A protein surface made of exposed hydrophobic side chains beside a β-strand poses a double problem: a partner must cover the nonpolar patch closely while satisfying the polar groups that it shields from water. The target here, a DUF4864 domain-containing protein from Rhodobacterales, presents such a site to a helical minibinder of 69 residues. All structures and binding effects described are computed estimates, which only experiment could confirm.

Target sequence: MRNLISARAFSLVVALALAGPAAAQQAEIAETIQRQMDAFLAEDEGAAFGFASPGIQGLFGTPENFGRMVRDGYPMVWSPGDVRFGKLAERGGLWVQNVYVSDAAGAPHLLEYTMEQIDGRWCIAGVRILEMPEAAV

Starting binder: DRKEKLYFYFMELMERAVREGASEEELEEALERFSEIFGDVSVDEFEDFFREQGFEDFEDFIRYLRRNQ

Co-folded model of the target and the binder:
């Protein structure tokens, strides 16, 4: 008994049982972000658009408009290299997830993803580029 | 520059929305929502950008779009 959502939901359920509610929530949020990035890498703008919140979908209207904005304004999201998930925090009734991502040239970026849960499904509601902390040399 | 591409992209979204009959309130909400969604771009920065393009403010830009349908 297997489909794409069921396979990933099974993995999330196992993580929930082992790590408690907060860690399971972070795993679901991280999976949502990773799925959208994977969709961008596959050039599947329709799938990537499907992970966007109703607010984003309403603003851009079509997957093609959304994809063009991401390609031009957030190239590290359009073509991500390495991805690592940092701190998750609740802010103003929404969840914000720090995401460390390398771009196509290998340069690191820190993003803040604003996450919204609608009818039990996680959606991406916003993104902000943060300044990278100074690295210890 | 990346932010300049976002500003021009937003202006294009507003032009389309005006052609599709969006109200002034809907256009103002779109500016606020765009800045909320893309949190590294503020409403004040959009106002500065509109002034660089020769508009007094966002409302002046919207009046221009409505006149040039």
């Amino acid at each position: 008994m297997r489909n794409l959502i069921s396979a990933r939901a099974f993995s999330l359920v196992v993580a929930l049982a082992l790590a408690g509610p907060a860690a399971a929530q972070q795993a679901e949020i991280a999976e949502t972000i990773q799925r959208q990035m994977d969709a961008f890498l596959a050039e599947d703008e329709g799938a990537a658009f499907g992970f966007a919140s109703p607010g984003i979908q309403g603003l851009f209207g079509t997957p093609e408009n959304f994809g063009r904005m991401v390609r031009d304004g957030y190239p590290m999201v359009w073509s991500p290299g390495d991805v690592r998930f940092g701190k998750l925090a609740e802010r103003g009734g929404l969840w914000v997830q720090n995401v460390y991502v390398s771009d196509a040239a290998g340069a690191p970026h820190l993003l803040e993803y604003t996450m919204e849960q609608i009818d039990g499904r996680w959606c991406i509601a916003g993104v902000r580029i943060l300044e990278m902390p100074e690295a210890a040399v | 520059d990346r932010k300049e591409k976002l500003y021009f992209y937003f202006m294009e979204l507003m032009e389309r929305a005006v052609r599709e009959g969006a109200s002034e309130e809907e256009l103002e909400e779109a500016l606020e929502r765009f800045s909320e969604i893309f949190g590294d771009v503020s409403v004040d920065e959009f106002e500065d950008f509109f002034r660089e393009q020769g508009f007094e403010d966002f409302e002046d830009f919207i009046r221009y779009l409505r006149r040039n349908q």

The target's helices contribute Ile56, Leu59, Phe60 and Met69, bordered by Arg68 and Gly73. Tyr74 lies in a loop, and Val127 to Ile129 in a strand. Each trial is compared with the parent, the best design up to that point.

## Trial 1: position 40

The change is phenylalanine in place of Asp40, a binder loop residue that hydrogen-bonds to target Tyr74. The predicted effect on binding is strongly unfavorable. No reliable arrangement of the complex emerges, so new contacts cannot be assigned. A phenyl ring cannot replace the carboxylate as a hydrogen-bond acceptor, which may explain the loss.

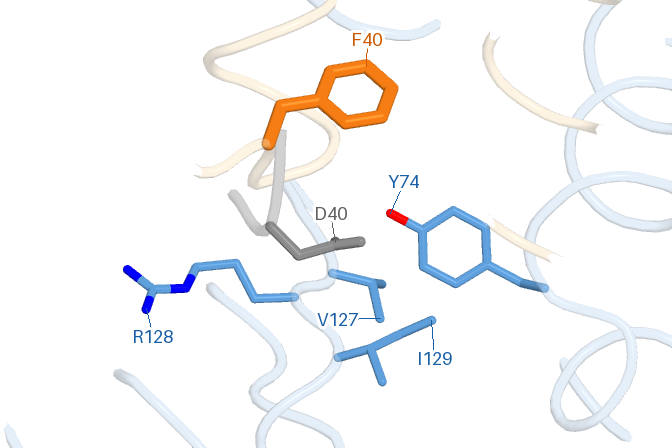
Phenylalanine in place of Asp40 near target Tyr74, Arg128 and Ile129, with the old side chain gray, the new one orange and target residues blue. Each close-up shows one of several predicted models, with close polar atoms joined by dashes; some don't hold up in repeat predictions, and the text doesn't count them.

## Trial 2: positions 12 and 37

The binder takes tryptophan in place of Glu12 and leucine in place of Ile37. Glu12, in helix 1, forms a salt bridge with target Arg68; Ile37, in helix 2, rests against target Ile56 and shares a backbone hydrogen bond with Val127. The expected effect on affinity is severely detrimental. The binder's placement becomes uncertain. Either the missing charge or the altered branching beside the strand could be responsible.

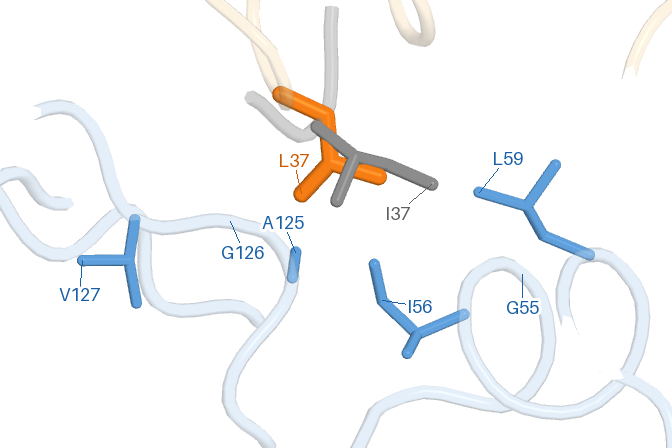
Leucine in place of Ile37, with target Ile56, Leu59 and Val127.

## Trial 3: positions 6 and 34

This trial puts histidine in place of Leu6 and tyrosine in place of Phe34. From helix 1, Leu6 touches target Met69, Gly73 and Tyr74; from helix 2, Phe34 covers target Leu59 and Phe60. As modeled, the pair appears to impair binding greatly. No dependable complex is obtained. Both changes bring polar atoms to nonpolar contacts, a plausible cost that cannot be divided between them here.

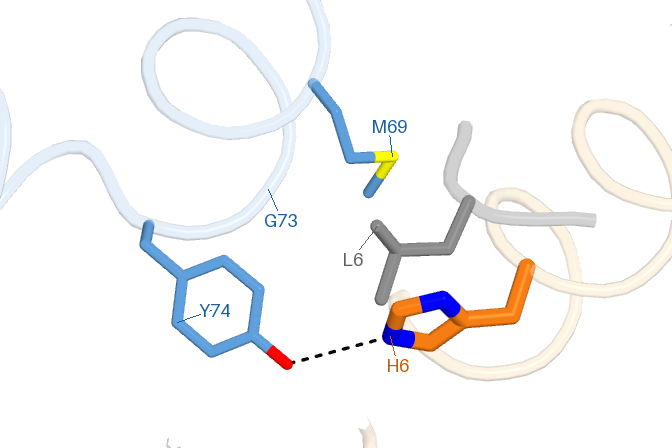
Histidine in place of Leu6, with target Met69, Gly73 and Tyr74.

## Trial 4: position 38

The binder receives leucine in place of Phe38, a loop residue lying against target Phe60, Met69, Tyr74 and Val127. This variant will presumably bind much more strongly than the parent, and it becomes the new parent.

Leu38 keeps only Met69 and Tyr74, and binder Leu13 leaves target Phe60. However, binder Ile37 now reaches target Leu59, and Asp40 reaches Ile129. The smaller side chain probably lets its neighbors settle closer to the target. A residue that touches many partners does not necessarily fit well among them.

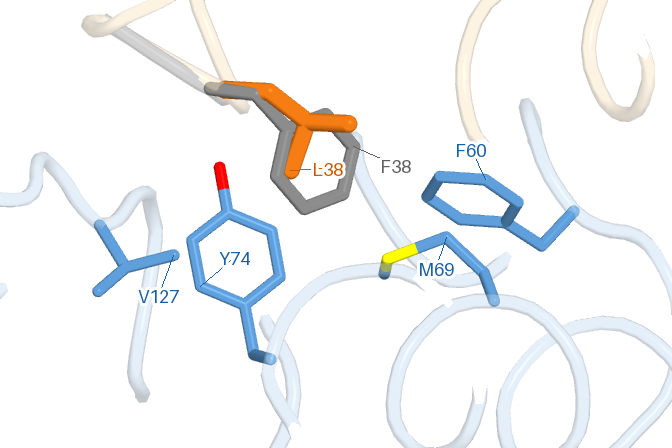
Leucine in place of Phe38, with target Phe60, Met69, Tyr74 and Val127.

## Trial 5: positions 8 and 9

Helix 1 takes lysine in place of Phe8 and isoleucine in place of Tyr9. Phe8 has no lasting contact with the target, while Tyr9 meets target Phe60, Asn65, Arg68 and Met69 and hydrogen-bonds to the Asn65 backbone. Together the changes are predicted to strengthen binding, and both are carried forward.

Ile9 retains Arg68 and Met69, and binder Leu13 returns to target Phe60. Lys8 stays clear of the target. A compact residue at position 9 may give Leu13 room, while lysine may suit a solvent-facing position; neither effect is isolated.

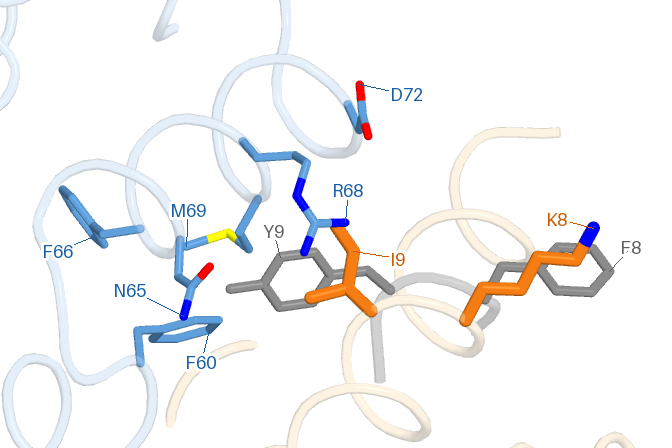
Isoleucine in place of Tyr9 and lysine in place of Phe8, with target Phe60, Asn65, Arg68 and Met69.

## Trial 6: position 34

The change is leucine in place of binder Phe34, whose ring covers target Leu59 and Phe60. Its computed effect on binding is highly unfavorable. Leu34 touches the same residues, but binder Ile37 loses target Leu59. A broad, flat ring probably fills this part of the interface more completely than a branched chain.

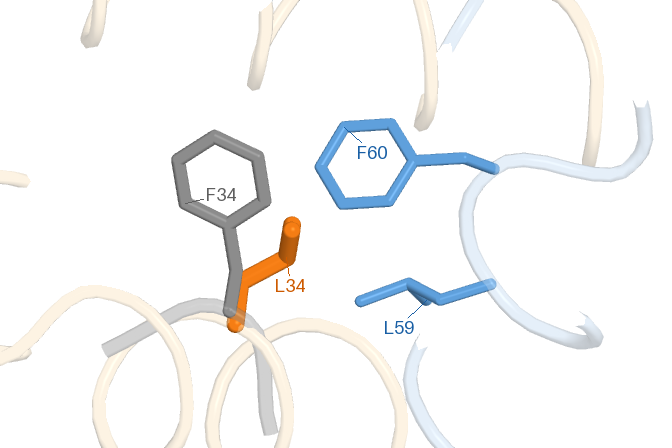
Leucine in place of Phe34, with target Leu59 and Phe60.

## Trial 7: positions 33 and 56

The binder carries glutamine in place of Arg33 and arginine in place of Glu56. Arg33, in helix 2, only grazes target Gly55 and Leu59, and Glu56 lies in a loop away from the interface. No appreciable effect on affinity is expected, and the parent stands. Gln33 brushes Leu59, while Arg56 finds no partner. These charges seem too peripheral to matter.

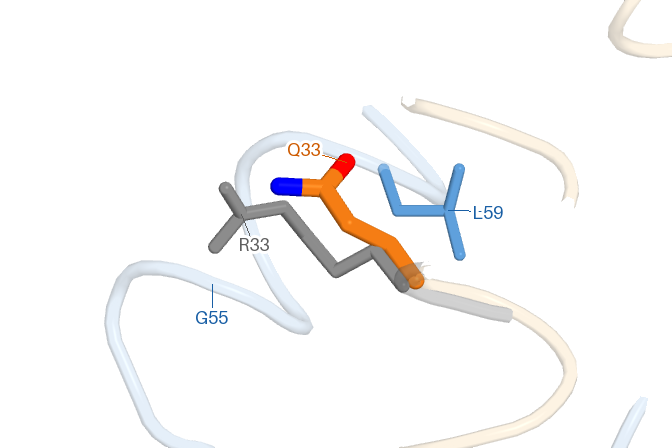
Glutamine in place of Arg33, with target Gly55 and Leu59.

## Trial 8: positions 6 and 46

This trial puts isoleucine in place of both Leu6 and Phe46. In the parent, Leu6 touches target Met69 and Gly73, while Phe46, in helix 3, does not engage the target. The modeled pair appears to enhance binding, and both changes enter the parent.

Ile6 keeps the same partners, Ile46 remains outside the interface, and binder Phe34 gains target Met69. A subtle repacking is plausible, but it could originate at either position.

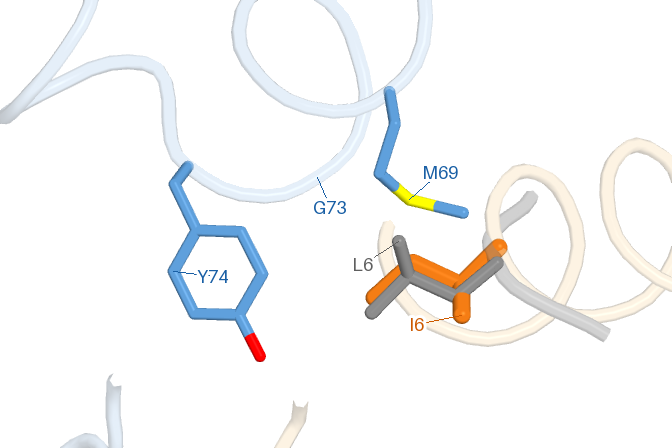
Isoleucine in place of Leu6, with target Met69, Gly73 and Tyr74.

## Trial 9: position 34

The change is tyrosine in place of binder Phe34, which now touches target Leu59, Phe60 and Met69. The variant will presumably bind on par with the parent, and it is not kept.

Tyr34 holds Leu59 and Phe60 but loses Met69; binder Ile6 also loses Met69, and Ile37 loses Leu59. Preserving the ring seems sufficient despite these losses. This casts suspicion on His6 in trial 3, although that trial has a different parent.

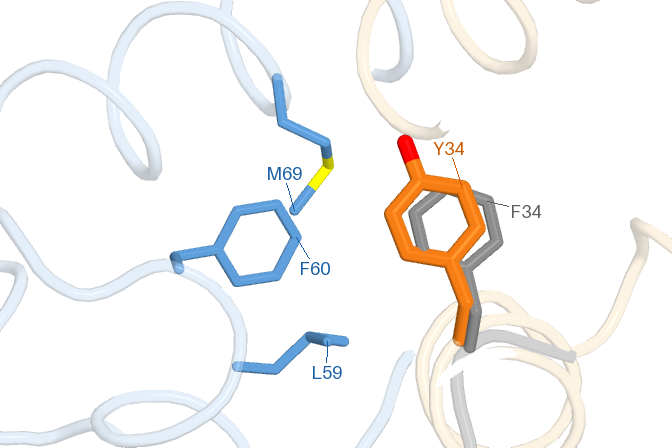
Tyrosine in place of Phe34, with target Leu59, Phe60 and Met69.

## Trial 10: position 31

Binder helix 2 takes lysine in place of Leu31, which makes no sustained contact with the target. The prediction leaves binding essentially as it is, so the parent is retained. Lys31 also stays out of the interface. Binder Asp40 loses its close packing against target Tyr74, apparently at little cost.

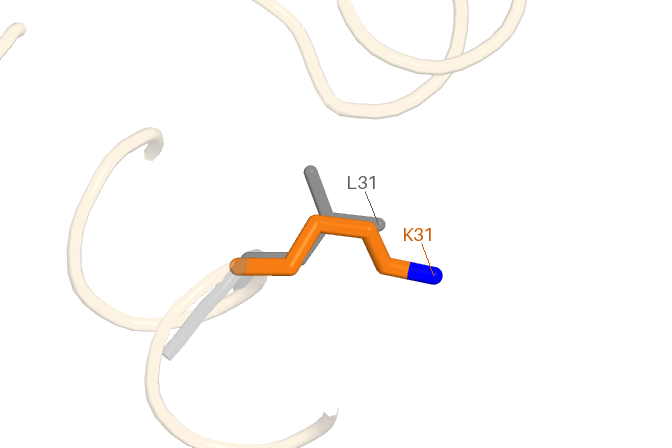
Lysine in place of Leu31, with no target residue near enough to draw.

## Trial 11: position 33

Here glutamine in place of Arg33 is tried alone, in a parent whose arginine has no persistent target contact. The computed effect on binding is negligible, and the change is set aside. Gln33 skims target Leu59. As in trial 7, the positive charge appears dispensable.

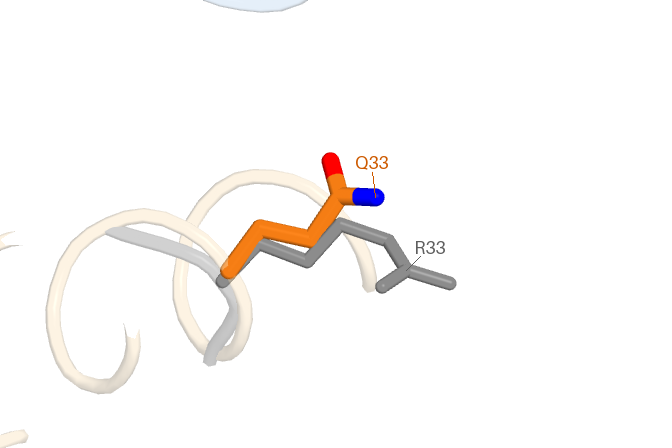
Glutamine in place of Arg33, with no target residue close enough to show.

## Trial 12: position 6

The binder takes methionine in place of Ile6, which sits against target Met69 and Gly73. The expected effect on affinity is strongly detrimental.

Met6 keeps both partners and adds target Asp72, while binder Leu13 gains Leu59. But binder Phe34 loses target Met69, and the hydrogen bonds from binder Gly39 to the Val127 backbone and from Asp40 to Tyr74 disappear. The longer side chain may nudge the binder enough to spoil these bonds, which depend on precise distance and direction.

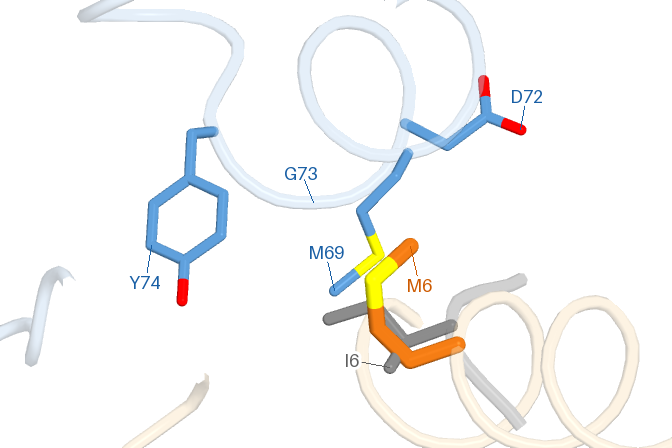
Methionine in place of Ile6, with target Met69, Asp72, Gly73 and Tyr74.

## Trial 13: positions 23 and 34

The changes are threonine in place of Ser23, a binder loop residue outside the interface, and leucine in place of Phe34, which touches target Leu59, Phe60 and Met69. In the model, they appear to impair binding.

Thr23 makes no steady contact, and Leu34 retains only Leu59. Binder Phe10 gains target Leu59, but Ile37 loses it, Leu38 leaves Met69, and Gly39 loses its bond to Val127. In light of trial 6, the missing ring is the likelier cause.

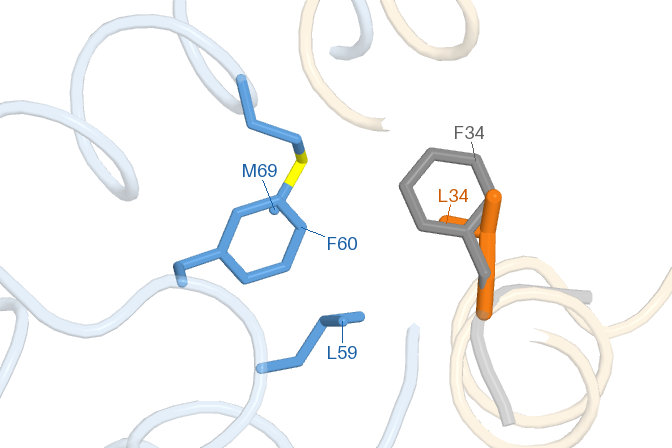
Leucine in place of Phe34, with target Leu59, Phe60 and Met69.

## Trial 14: position 14

Binder helix 1 receives isoleucine in place of Met14, which does not engage the target. This variant will presumably bind much like the parent, which remains in place. Ile14 is equally uninvolved, so this hydrophobic exchange probably goes unfelt at the interface.

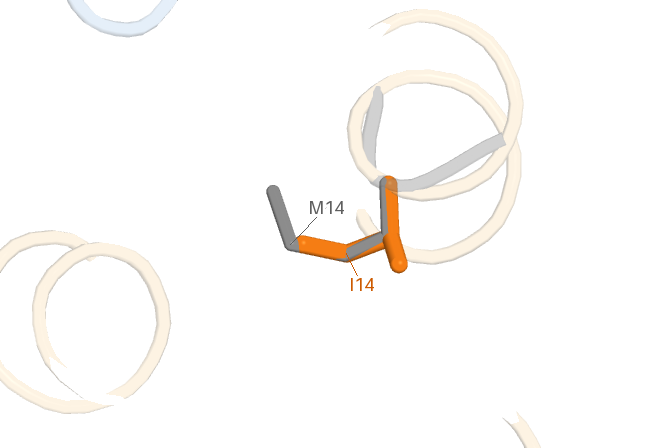
Isoleucine in place of Met14, with no target residue within drawing range.

## Trial 15: positions 34 and 42

The binder combines leucine in place of Phe34 with threonine in place of Ser42. The ring spans target Leu59, Phe60 and Met69; the loop serine has no regular target partner. The pair is predicted to weaken binding greatly.

The binder shifts on the target, leaving Leu34 with Leu59 alone and Thr42 still unengaged. Binder Leu38 loses target Met69, and the bonds from Gly39 to Val127 and Asp40 to Tyr74 break. The ring at position 34 may help hold the following loop in register.

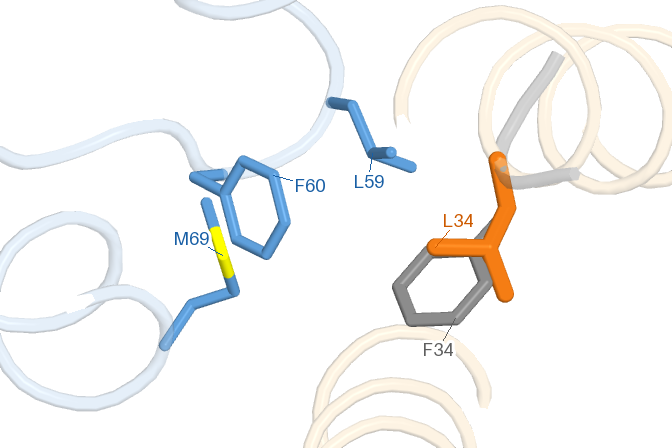
Leucine in place of Phe34, beside target Leu59, Phe60 and Met69.

## Trial 16: positions 42 and 55

This trial puts threonine in place of Ser42 and tyrosine in place of Phe55, both binder loop residues lacking stable target contacts. The predicted effect on binding is about nil, and neither is kept. The new residues also remain outside the interface. Thr42 thus seems tolerated, which points toward Leu34 as the source of the loss in trial 15.

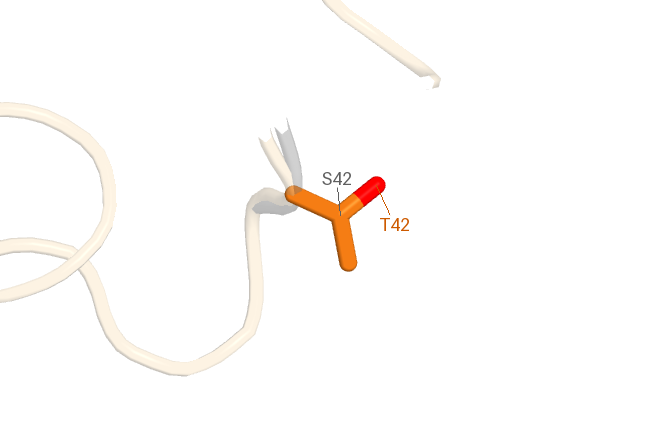
Threonine in place of Ser42, with no target residue near enough to appear.

## Trial 17: position 2

The change is methionine in place of Arg2, which reaches from binder helix 1 to target Gly73 and Ile129 and hydrogen-bonds to the Gly73 backbone. The expected effect on affinity is severely detrimental. No trustworthy bound arrangement is found. Methionine offers a long nonpolar chain but no side-chain hydrogen-bond donor, suggesting that the guanidinium group anchors this end of the helix.

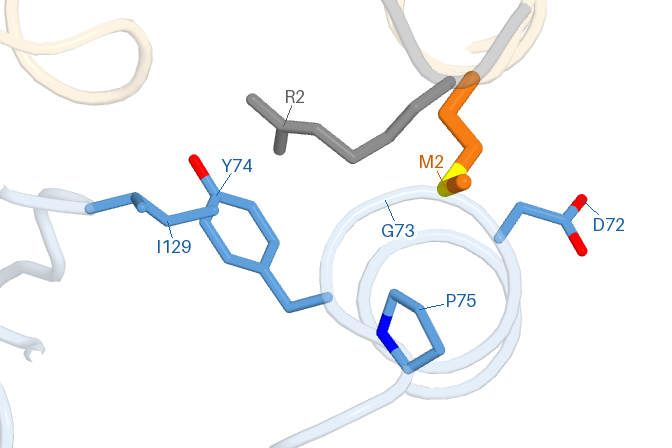
Methionine in place of Arg2, laid onto the parent's pose, with target Gly73, Tyr74 and Ile129.

## The resulting design

The best design is the product of trial 8, carrying Ile6, Lys8, Ile9, Leu38 and Ile46. It is predicted to bind far better than the starting binder, and its interface is modeled with confidence.

Final binder: DRKEKIYKIFMELMERAVREGASEEELEEALERFSEILGDVSVDEIEDFFREQGFEDFEDFIRYLRRNQ

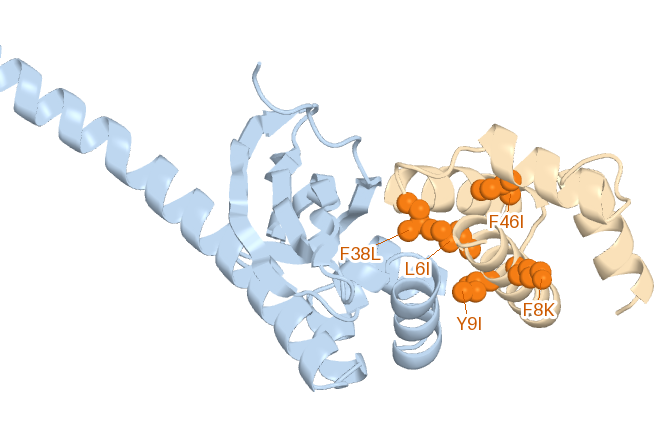
The final complex, with the target pale blue, the binder pale orange and side chains that differ from the start as orange spheres.

## What the site asks of a binder

The predictions favor hydrophobic side chains of well-matched size. Binder position 34 calls for an aromatic ring, phenylalanine or tyrosine, over target Leu59 and Phe60, whereas position 38 does much better with leucine than phenylalanine against Met69 and Tyr74. Isoleucine suits positions 6 and 9 around target Met69, though each arrives with a second change. Binder Leu13 and Ile37 complete the nonpolar cover.

The favored designs also keep their polar anchors: binder Arg2 to the target Gly73 backbone, Asp40 to Tyr74 and the Ile129 backbone, and the backbones of Ile37 and Gly39 to Val127. The salt bridge from binder Glu12 to target Arg68 persists, although it is never tested alone.

The computed results argue against methionine or phenylalanine replacing the polar anchors at positions 2 and 40, respectively, against leucine at 34, and against methionine, and perhaps histidine, at 6. Changes at the peripheral positions 14, 31, 33, 42, 55 and 56 offer no predicted gain. Above all, the predictions favor packing that leaves the binder's loop hydrogen-bonded to the target's strand.